The target is a SiaC family regulatory phosphoprotein domain-containing protein.

Target sequence (residues cited without a prefix): MEKIYIEPTRYTPEIYLDPDKGIISLKGKSYPENTFEFYEPIMKWIKEYSKNPKDTTTVNMEIVYFNSSTSKLFFNLLDILDEMRDKSKVIVNWIYDKENENAKEAGEDFVEDFPEMDIRLVEKDSLND

Starting antibody Fv (heavy chain H: and light chain L:, each numbered sequentially): VH: QVQLQESGPGLVKPSETLSLTCTVSGFSLKYIIAHWVRQAPGKGLEWLGVIIGGEITFYNTPFTSRLTISVDTSKNQFSLKLSSVTAADTAVYYCARNRHTYIRHWGQGTLVTVSS VL: EIVLTQSPDFQSVTPKEKVTITCRASQSVDTFVHWYQQKPDQSPKLLIKHTSKLASGIPSRFSGSGSGTDFTLTINSLEAEDAATYYCQQSYGFPVTFGQGTKLEIK

A model of the two together, with the target as the first chain:
Amino acid sequence: MEKIYIEPTRYTPEIYLDPDKGIISLKGKSYPENTFEFYEPIMKWIKEYSKNPKDTTTVNMEIVYFNSSTSKLFFNLLDILDEMRDKSKVIVNWIYDKENENAKEAGEDFVEDFPEMDIRLVEKDSLND
Amino acid sequence: QVQLQESGPGLVKPSETLSLTCTVSGFSLKYIIAHWVRQAPGKGLEWLGVIIGGEITFYNTPFTSRLTISVDTSKNQFSLKLSSVTAADTAVYYCARNRHTYIRHWGQGTLVTVSS
Amino acid sequence: EIVLTQSPDFQSVTPKEKVTITCRASQSVDTFVHWYQQKPDQSPKLLIKHTSKLASGIPSRFSGSGSGTDFTLTINSLEAEDAATYYCQQSYGFPVTFGQGTKLEIK
């Protein structure tokens, strides 16, 4: 499998997918005009990776803003990762700024919906910027 | 406690620009997702637009040529400007704030009448 | 441009009755429908988020269901204070849209 890197835009996150290190990283904003078109190659990659994952898979999600269609996409992504736990130790880091209550609440919703997953709510202190 | 309060003139002449301000307290403007919604007398709710973190705006299609939504972080305020108003723009205007993907907090609303 | 159509537009109801309000979307909005209550001369108030999740402080006589294109708000055992106008709203896509509203009055 190949690495994927997608540059961030004003409306879409930076994407880094590393099959050799077992890293899935999304960072930035997600308000794409066509959410499923933007995420299609990313979801295809994750599904293929999930067939033969690394012993540990680290997922880093640092999304400042996202629309409802991205929220559904993230639930679908987490479903794949939840099923993959029989083959890989999956750690999901939901990373948010201390002042970003919207992002914090979204992370709490994911923890509630995936109670068996290791989803870590990672608070960043803006003083360390 | 998150609070939103609309302010601005209650009367605007036709063809002029309607200008409203929403003052926010109890929440950081750095990450606010703020909407403007209006309600004509006796009518339903009409979404006007949203500003996301002072960077990204989306406007309802009928308003794209007339509407500007902006953020002034130094004043803890969001603004609405609607140009070339007519009597059809007479409404109660609400500012509102998202929590996650739904609107959680609404301002009290301010009536704007477009009349000569 | 997702159109939400509510039914009925108006209903006169007796206290303690079960009330059902429907919201139909012109295309699938998954579960991203929210319900608001608006009493006369007041701001809208969130009742239900994400189809079926009660907002904080909302009485359990309110419930929601549905998915895709068809959604329902139910008030079990109506109380006099529930006389209001009810709106559905979708957050699936931009522009954000509201249903036209359903006005409930007490007989």
């Amino acid at each position: 499998m190949e690495k994927i890197y997608i540059e961030p835009t004003r409306y879409t996150p930076e994407i880094y997918l590393d099959p050799d290190k077992g890293i899935i990283s999304l960072k930035g904003k997600s308000y794409p005009e066509n959410t499923f078109e933007f995420y299609e190659p990313i979801m295809k990659w994750i599904k293929e990776y999930s067939k033969n994952p690394k012993d540990t898979t680290t997922v880093n999600m640092e999304i400042v803003y996202f629309n409802s269609s991205t929220s559904k996409l993230f639930f679908n992504l987490l479903d794949i990762l939840d099923e993959m736990r029989d083959k890989s130790k999956v750690i999901v880091n939901w990373i948010y700024d201390k002042e970003n209550e919207n992002a914090k609440e979204a992370g709490e919703d994911f923890v509630e919906d995936f109670p068996e997953m290791d989803i870590r709510l990672v608070e960043k202190d803006s003083l360390n910027d | 406690q998150v609070q939103l309060q609309e302010s601005g003139p209650g009367l605007v002449k036709p063809s002029e620009t309607l200008s409203l301000t929403c003052t926010v307290s109890g929440f950081s403007l750095k990450y606010i997702i703020a909407h403007w919604v209006r309600q004509a007398p006796g009518k339903g709710l009409e979404w006007l637009g949203v500003i996301i973190g002072g960077e990204i705006t989306f406007y309802n299609t009928p308003f794209t040529s007339r509407l500007t939504i902006s953020v002034d972080t130094s004043k803890n305020q969001f603004s609405l400007k609607l140009s070339s108003v007519t009597a059809a723009d007479t409404a109660v205007y609400y500012c509102a704030r998202n929590r996650h993907t739904y609107i959680r907090h609404w301002g009290q609303g301010t009536l704007v009448t477009v009349s000569s | 441009e997702i159109v939400l159509t509510q039914s009925p537009d108006f209903q006169s109801v007796t206290p303690k009755e079960k009330v059902t309000i429907t919201c139909r979307a012109s295309q699938s909005v998954d579960t991203f429908v929210h319900w608001y209550q608006q009493k006369p001369d007041q701001s809208p108030k969130l009742l239900i988020k994400h189809t079926s999740k009660l907002a904080s402080g909302i009485p359990s006589r309110f419930s929601g269901s549905g998915s895709g294109t068809d959604f329902t708000l139910t008030i079990n055992s109506l109380e006099a204070e529930d006389a209001a106008t009810y709106y559905c709203q979708q957050s699936y896509g931009f522009p954000v849209t509201f249903g036209q509203g359903t006005k409930l009055e007490i007989k």

Nothing here is measured in the laboratory; all structures and effects on binding are a model's predictions.

## Trial 1: H:G53W

The mutation H:G53W, in CDR-H2, is predicted to diminish binding greatly. The glycine only grazes target Y65, and with tryptophan in its place the antibody cannot be positioned reliably on the target. There may be too little room here for a bulky ring. The starting design remains the baseline.

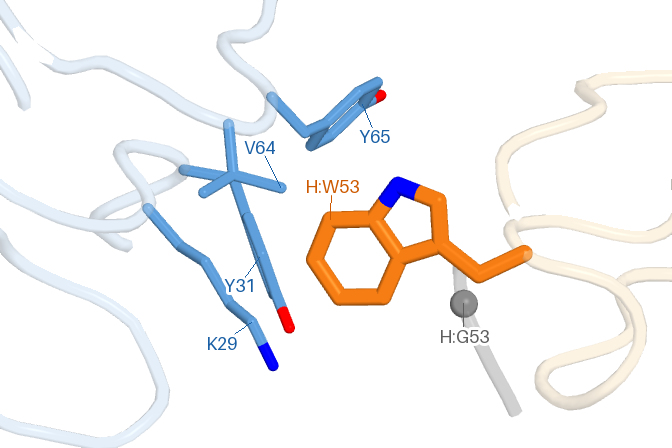
H:G53W, with the old side chain in gray, the new one in orange and target residues K29, Y31, V64 and Y65 in blue. Each close-up shows one of several predicted models, with close polar atoms joined by dashes; a bond that most other predictions lack is treated as absent in the text.

## Trial 2: H:H100K

With H:H100K, in CDR-H3, predicted affinity rises. The histidine rests against A106 on a target helix. The lysine lies along E105 and D109, forms a salt bridge with D109 and makes a backbone hydrogen bond to N102. A long, positively charged side chain plausibly suits this acidic helix face, and the mutation enters the baseline.

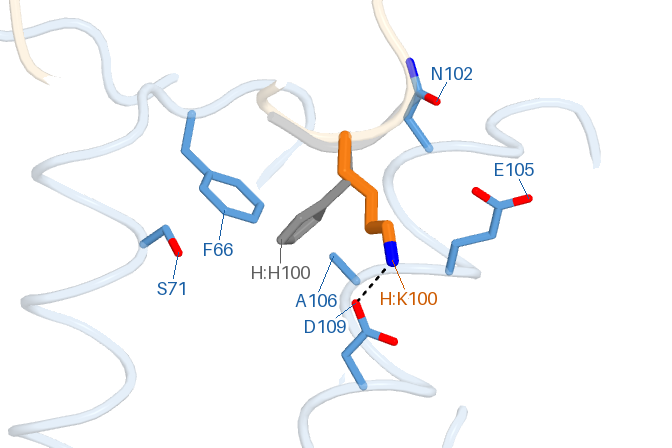
H:H100K beside target residues N102, E105, A106 and D109.

## Trial 3: L:S91N and L:F94N

Together, the CDR-L3 mutations L:S91N and L:F94N are predicted to boost binding. Like the serine before it, L:N91 hydrogen-bonds to target S68 through both backbone and side chain. L:N94 gives up the phenylalanine's packing against target Y31 and finds no stable partner. These contacts do not explain the gain, and neither mutation can be credited alone. Both are carried forward.

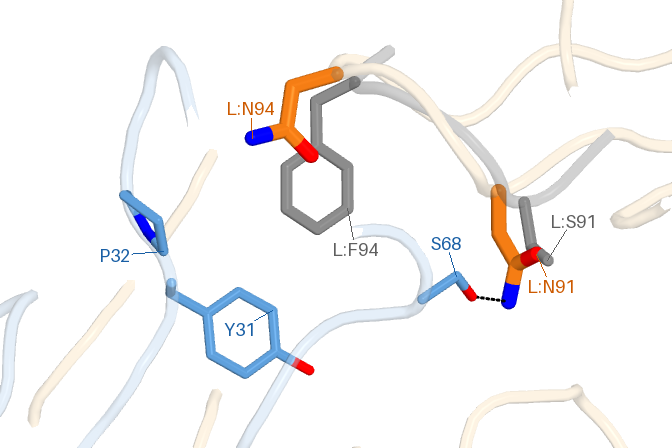
L:S91N and L:F94N with target residues Y31, P32 and S68.

## Trial 4: L:Y92D

Predicted affinity falls with L:Y92D. The CDR-L3 tyrosine lies against target S69, which the shorter aspartate hardly reaches, although L:F32 picks up contact there. The cost may come from losing a large, mostly nonpolar side chain or from placing a charge at the interface. The baseline keeps its tyrosine.

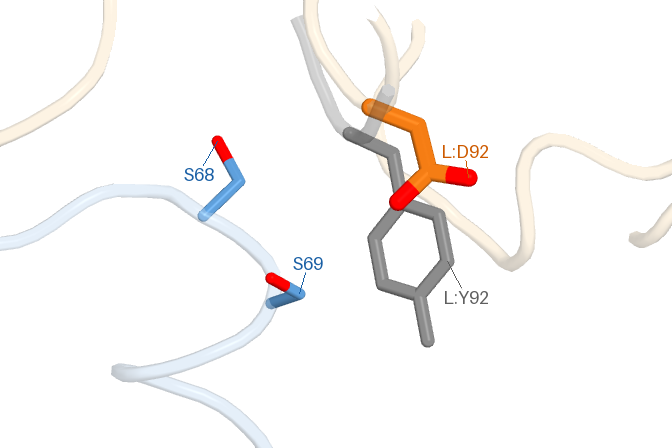
L:Y92D next to target residues S68 and S69.

## Trial 5: H:I52T and H:G53M

The double mutant H:I52T with H:G53M is far inferior by the score. In the baseline, H:I52 sits against target Y31 and Y65, while H:G53 skims Y65. The mutant yields no dependable binding geometry. Crowding at H:53 would agree with trial 1, but the smaller, more polar threonine may also contribute. Neither mutation is kept.

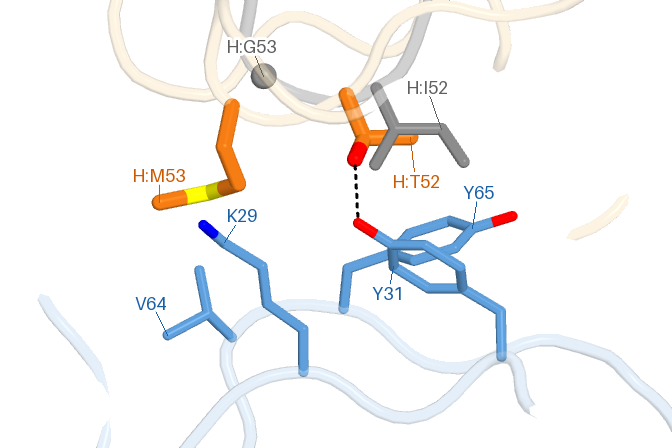
H:I52T and H:G53M among target residues K29, Y31, V64 and Y65.

## Trial 6: H:I52V and L:Y92L

Combining H:I52V with L:Y92L leaves predicted affinity about the same. Valine still meets target Y31 and Y65, and leucine still covers S69, though H:I33 loses its contact with Y65. Smaller hydrophobic side chains appear adequate at both positions, but the pair offers no advantage and the baseline stands.

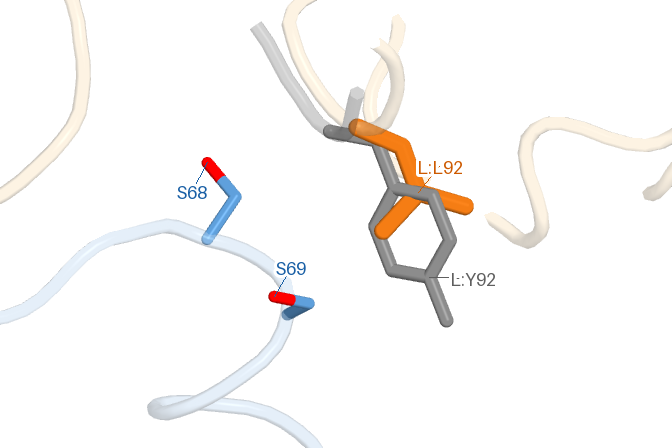
L:Y92L with target residues S68 and S69.

## Trial 7: H:E55D and H:T101H

The predicted effect of H:E55D with H:T101H is roughly neutral. In CDR-H2, aspartate preserves the salt bridge to target K29 and the backbone hydrogen bond to R10. In CDR-H3, histidine contacts target F66 and S68 as threonine does. Elsewhere, H:K30 trades a backbone hydrogen bond to Y65 for a salt bridge with E99. The interactions seem to balance, and neither mutation is adopted.

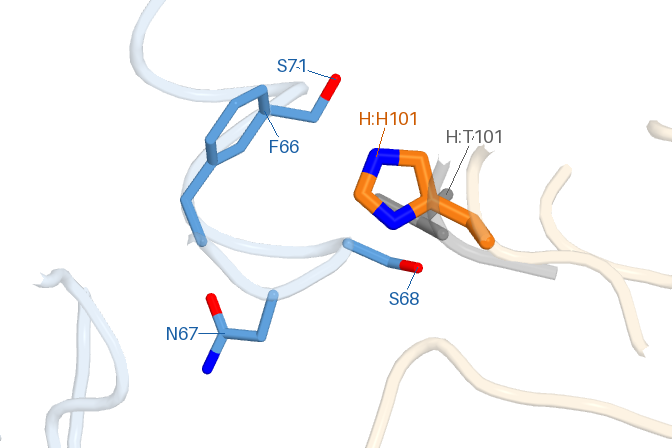
H:T101H near target residues F66, N67, S68 and S71.

## Trial 8: H:R99T and L:F32H

Predicted affinity decreases when H:R99T is paired with L:F32H. Short, uncharged threonine cannot replace the arginine's salt bridge to target E105 and only brushes that helix. In CDR-L1, histidine adds a hydrogen bond to target S68 but lacks the phenylalanine's contact with K72, and L:N91 loses a hydrogen bond to S68. Either mutation could be responsible, and both are dropped.

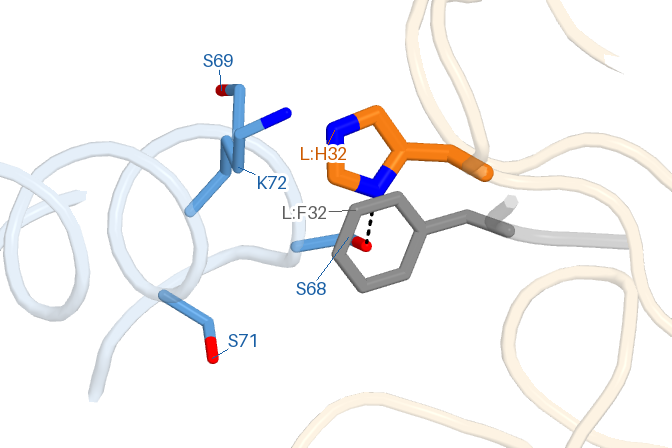
L:F32H alongside target residues S68, S69, S71 and K72.

## Trial 9: H:G53N and H:R97L

H:G53N and H:R97L together have a negative predicted effect. Asparagine makes fuller contact with target Y65 than glycine does, while leucine loses the arginine's marginal contact with N102. H:T101 and L:F32 gain contacts with N67 and S69, respectively, but L:N91 loses its backbone hydrogen bond to S68. The result fits a preference for glycine at H:53, although the share due to H:R97L is unknown. The baseline is unchanged.

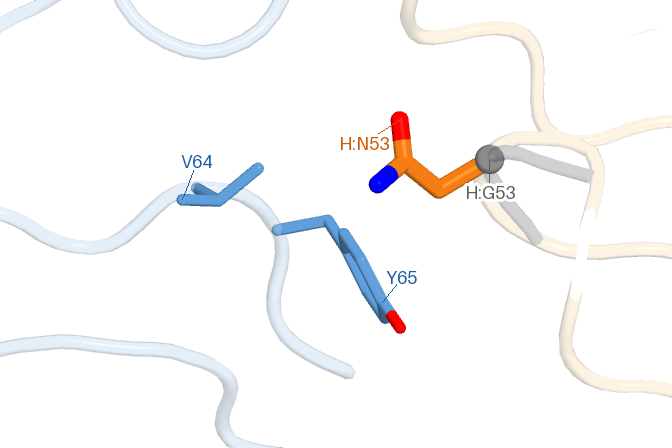
H:G53N beside target residues V64 and Y65.

## Trial 10: H:Y31W

In CDR-H1, H:Y31W is predicted to diminish binding. Both aromatic side chains nestle among target V64, Y65, D97, E99 and N100, but only tyrosine hydrogen-bonds to D97. Because the packing partners stay the same, the likely cost is the loss of the hydroxyl that serves this carboxylate. Tyrosine is retained.

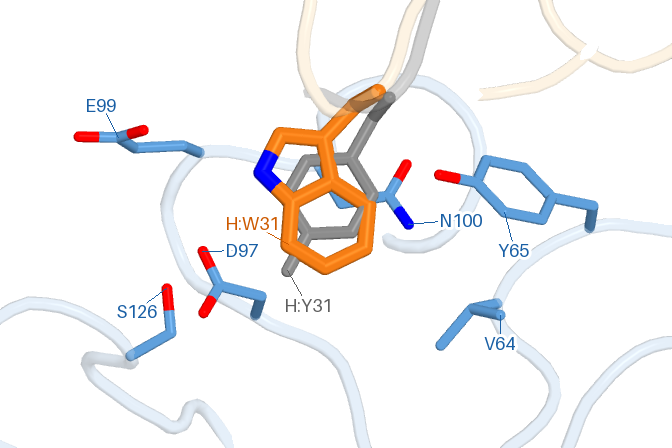
H:Y31W among target residues V64, Y65, D97, E99 and N100.

## Trial 11: L:Y92L

On its own, L:Y92L leaves predicted affinity essentially level. Here leucine makes only glancing contact with target S69, L:F32 gains contact with that serine, and H:F58 loses contact with target Y31. Aspartate loosens the S69 contact similarly in trial 4, so its penalty more likely reflects charge or polarity than that contact alone. The baseline stays as it is.

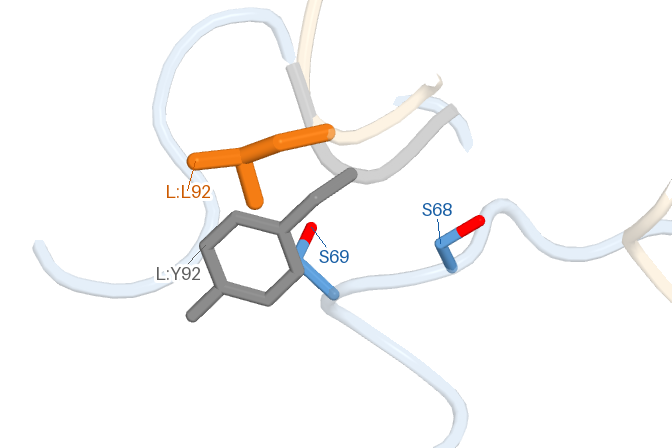
L:Y92L near target residues S68 and S69.

## Trial 12: H:I52Y and H:I56E

A variant carrying H:I52Y and H:I56E is inferior by the score. The new tyrosine keeps the isoleucine's contact with target Y65 but not with Y31. The glutamate forms a salt bridge with target R10 and touches Y31 in place of Y11, while H:E55 loses its backbone hydrogen bond to R10. The added charge pair apparently cannot offset the disturbed fit of CDR-H2, and the variant is set aside.

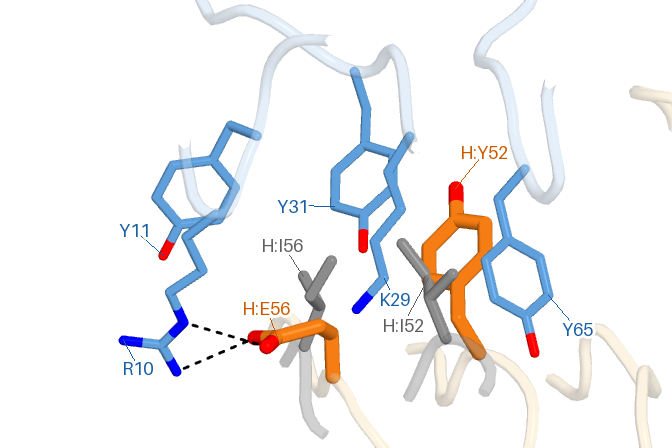
H:I52Y and H:I56E with target residues R10, Y11, K29, Y31 and Y65.

## Trial 13: L:F32Q and L:Y92Q

With L:F32Q and L:Y92Q, predicted affinity falls sharply. L:Q32 stays against target S68 and hydrogen-bonds to it but loses K72, and L:Q92 scarcely reaches S69. Replacing two rings with flexible polar side chains probably removes much of the nonpolar cover over this helix. As in trial 8, a new hydrogen bond to S68 does not rescue the pair. Both aromatic residues stay.

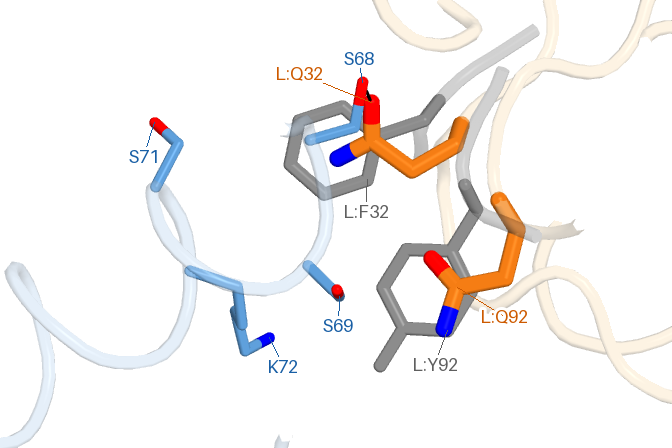
L:F32Q and L:Y92Q beside target residues S68, S69, S71 and K72.

## Trial 14: H:T101L and L:P95K

The pair H:T101L and L:P95K is predicted to boost binding greatly. Leucine meets the same target residues as threonine, F66 and S68, but offers more hydrophobic surface. Neither proline nor lysine at L:95 holds a lasting contact with the target. Nearby, however, L:Y92 gains backbone hydrogen bonds with S69, and L:N94 gains a hydrogen bond to the backbone of target Y31.

Removing the proline may let CDR-L3 settle against the target, and leucine may pack better, but their contributions cannot be separated. Both join the baseline.

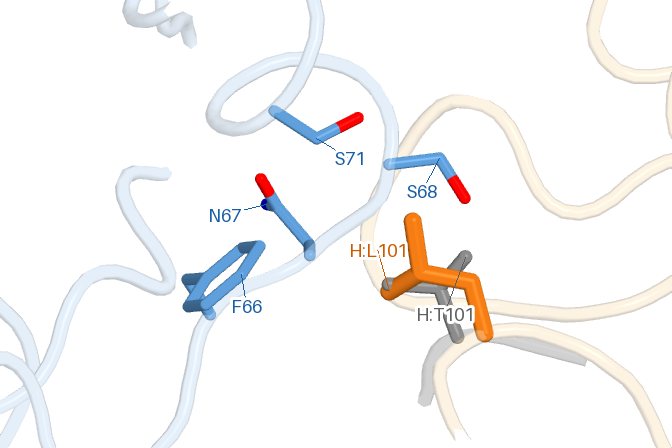
H:T101L with target residues F66, N67, S68 and S71.

## Trial 15: H:I33L

H:I33L, in CDR-H1, makes no appreciable difference to predicted affinity. Isoleucine and leucine both lean on target Y65, suggesting that this hydrophobic contact tolerates either branching pattern. The baseline keeps isoleucine.

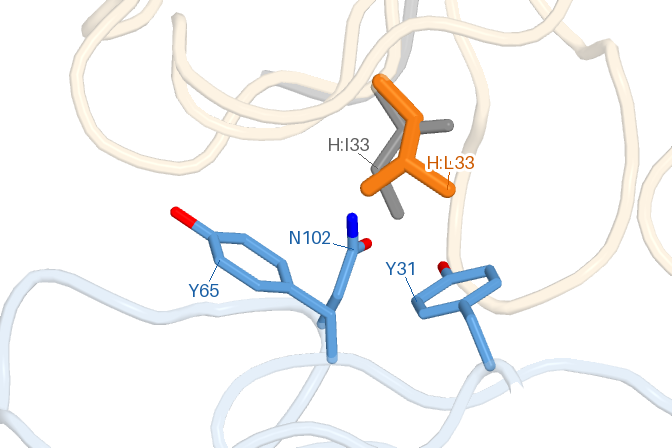
H:I33L near target residues Y31, Y65 and N102.

## The resulting design

The best design carries H:H100K, H:T101L, L:S91N, L:F94N and L:P95K. It is far superior to the starting antibody by the score, and its interface is predicted with confidence.

Final sequence: VH: QVQLQESGPGLVKPSETLSLTCTVSGFSLKYIIAHWVRQAPGKGLEWLGVIIGGEITFYNTPFTSRLTISVDTSKNQFSLKLSSVTAADTAVYYCARNRKLYIRHWGQGTLVTVSS VL: EIVLTQSPDFQSVTPKEKVTITCRASQSVDTFVHWYQQKPDQSPKLLIKHTSKLASGIPSRFSGSGSGTDFTLTINSLEAEDAATYYCQQNYGNKVTFGQGTKLEIK

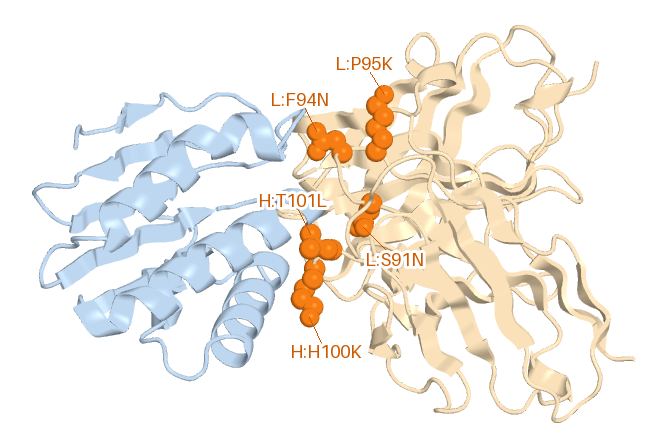
The final complex, with the target in pale blue, the binder in pale orange and side chains that differ from the start as orange spheres.

Against this target, the predictions favor positive side chains facing the acidic helix, with H:R99 at E105 and H:K100 at D109. Opposite target K29, either acidic residue appears to serve at H:55. Tyrosine is favored at H:31, where it combines broad packing with a hydrogen bond to D97.

The target's Y11, Y31 and Y65 are met by hydrophobic residues at H:33, H:52, H:56 and H:58, with conservative aliphatic changes tolerated at the first two. Along target S68 to K72, the predictions favor phenylalanine at L:32 and tyrosine or leucine at L:92. Asparagines at L:91 and L:94, which in the final model hydrogen-bond to S68 and to Y31, P32 and N67, respectively, are supported only as a pair. The same holds for leucine at H:101 with lysine at L:95.

The predictions argue against replacing glycine at H:53, especially with a bulky residue, and against tryptophan at H:31 or aspartate at L:92. On the evidence of paired mutations, they also discourage polar replacements for L:F32, removing the charge of H:R99, and combining tyrosine at H:52 with glutamate at H:56.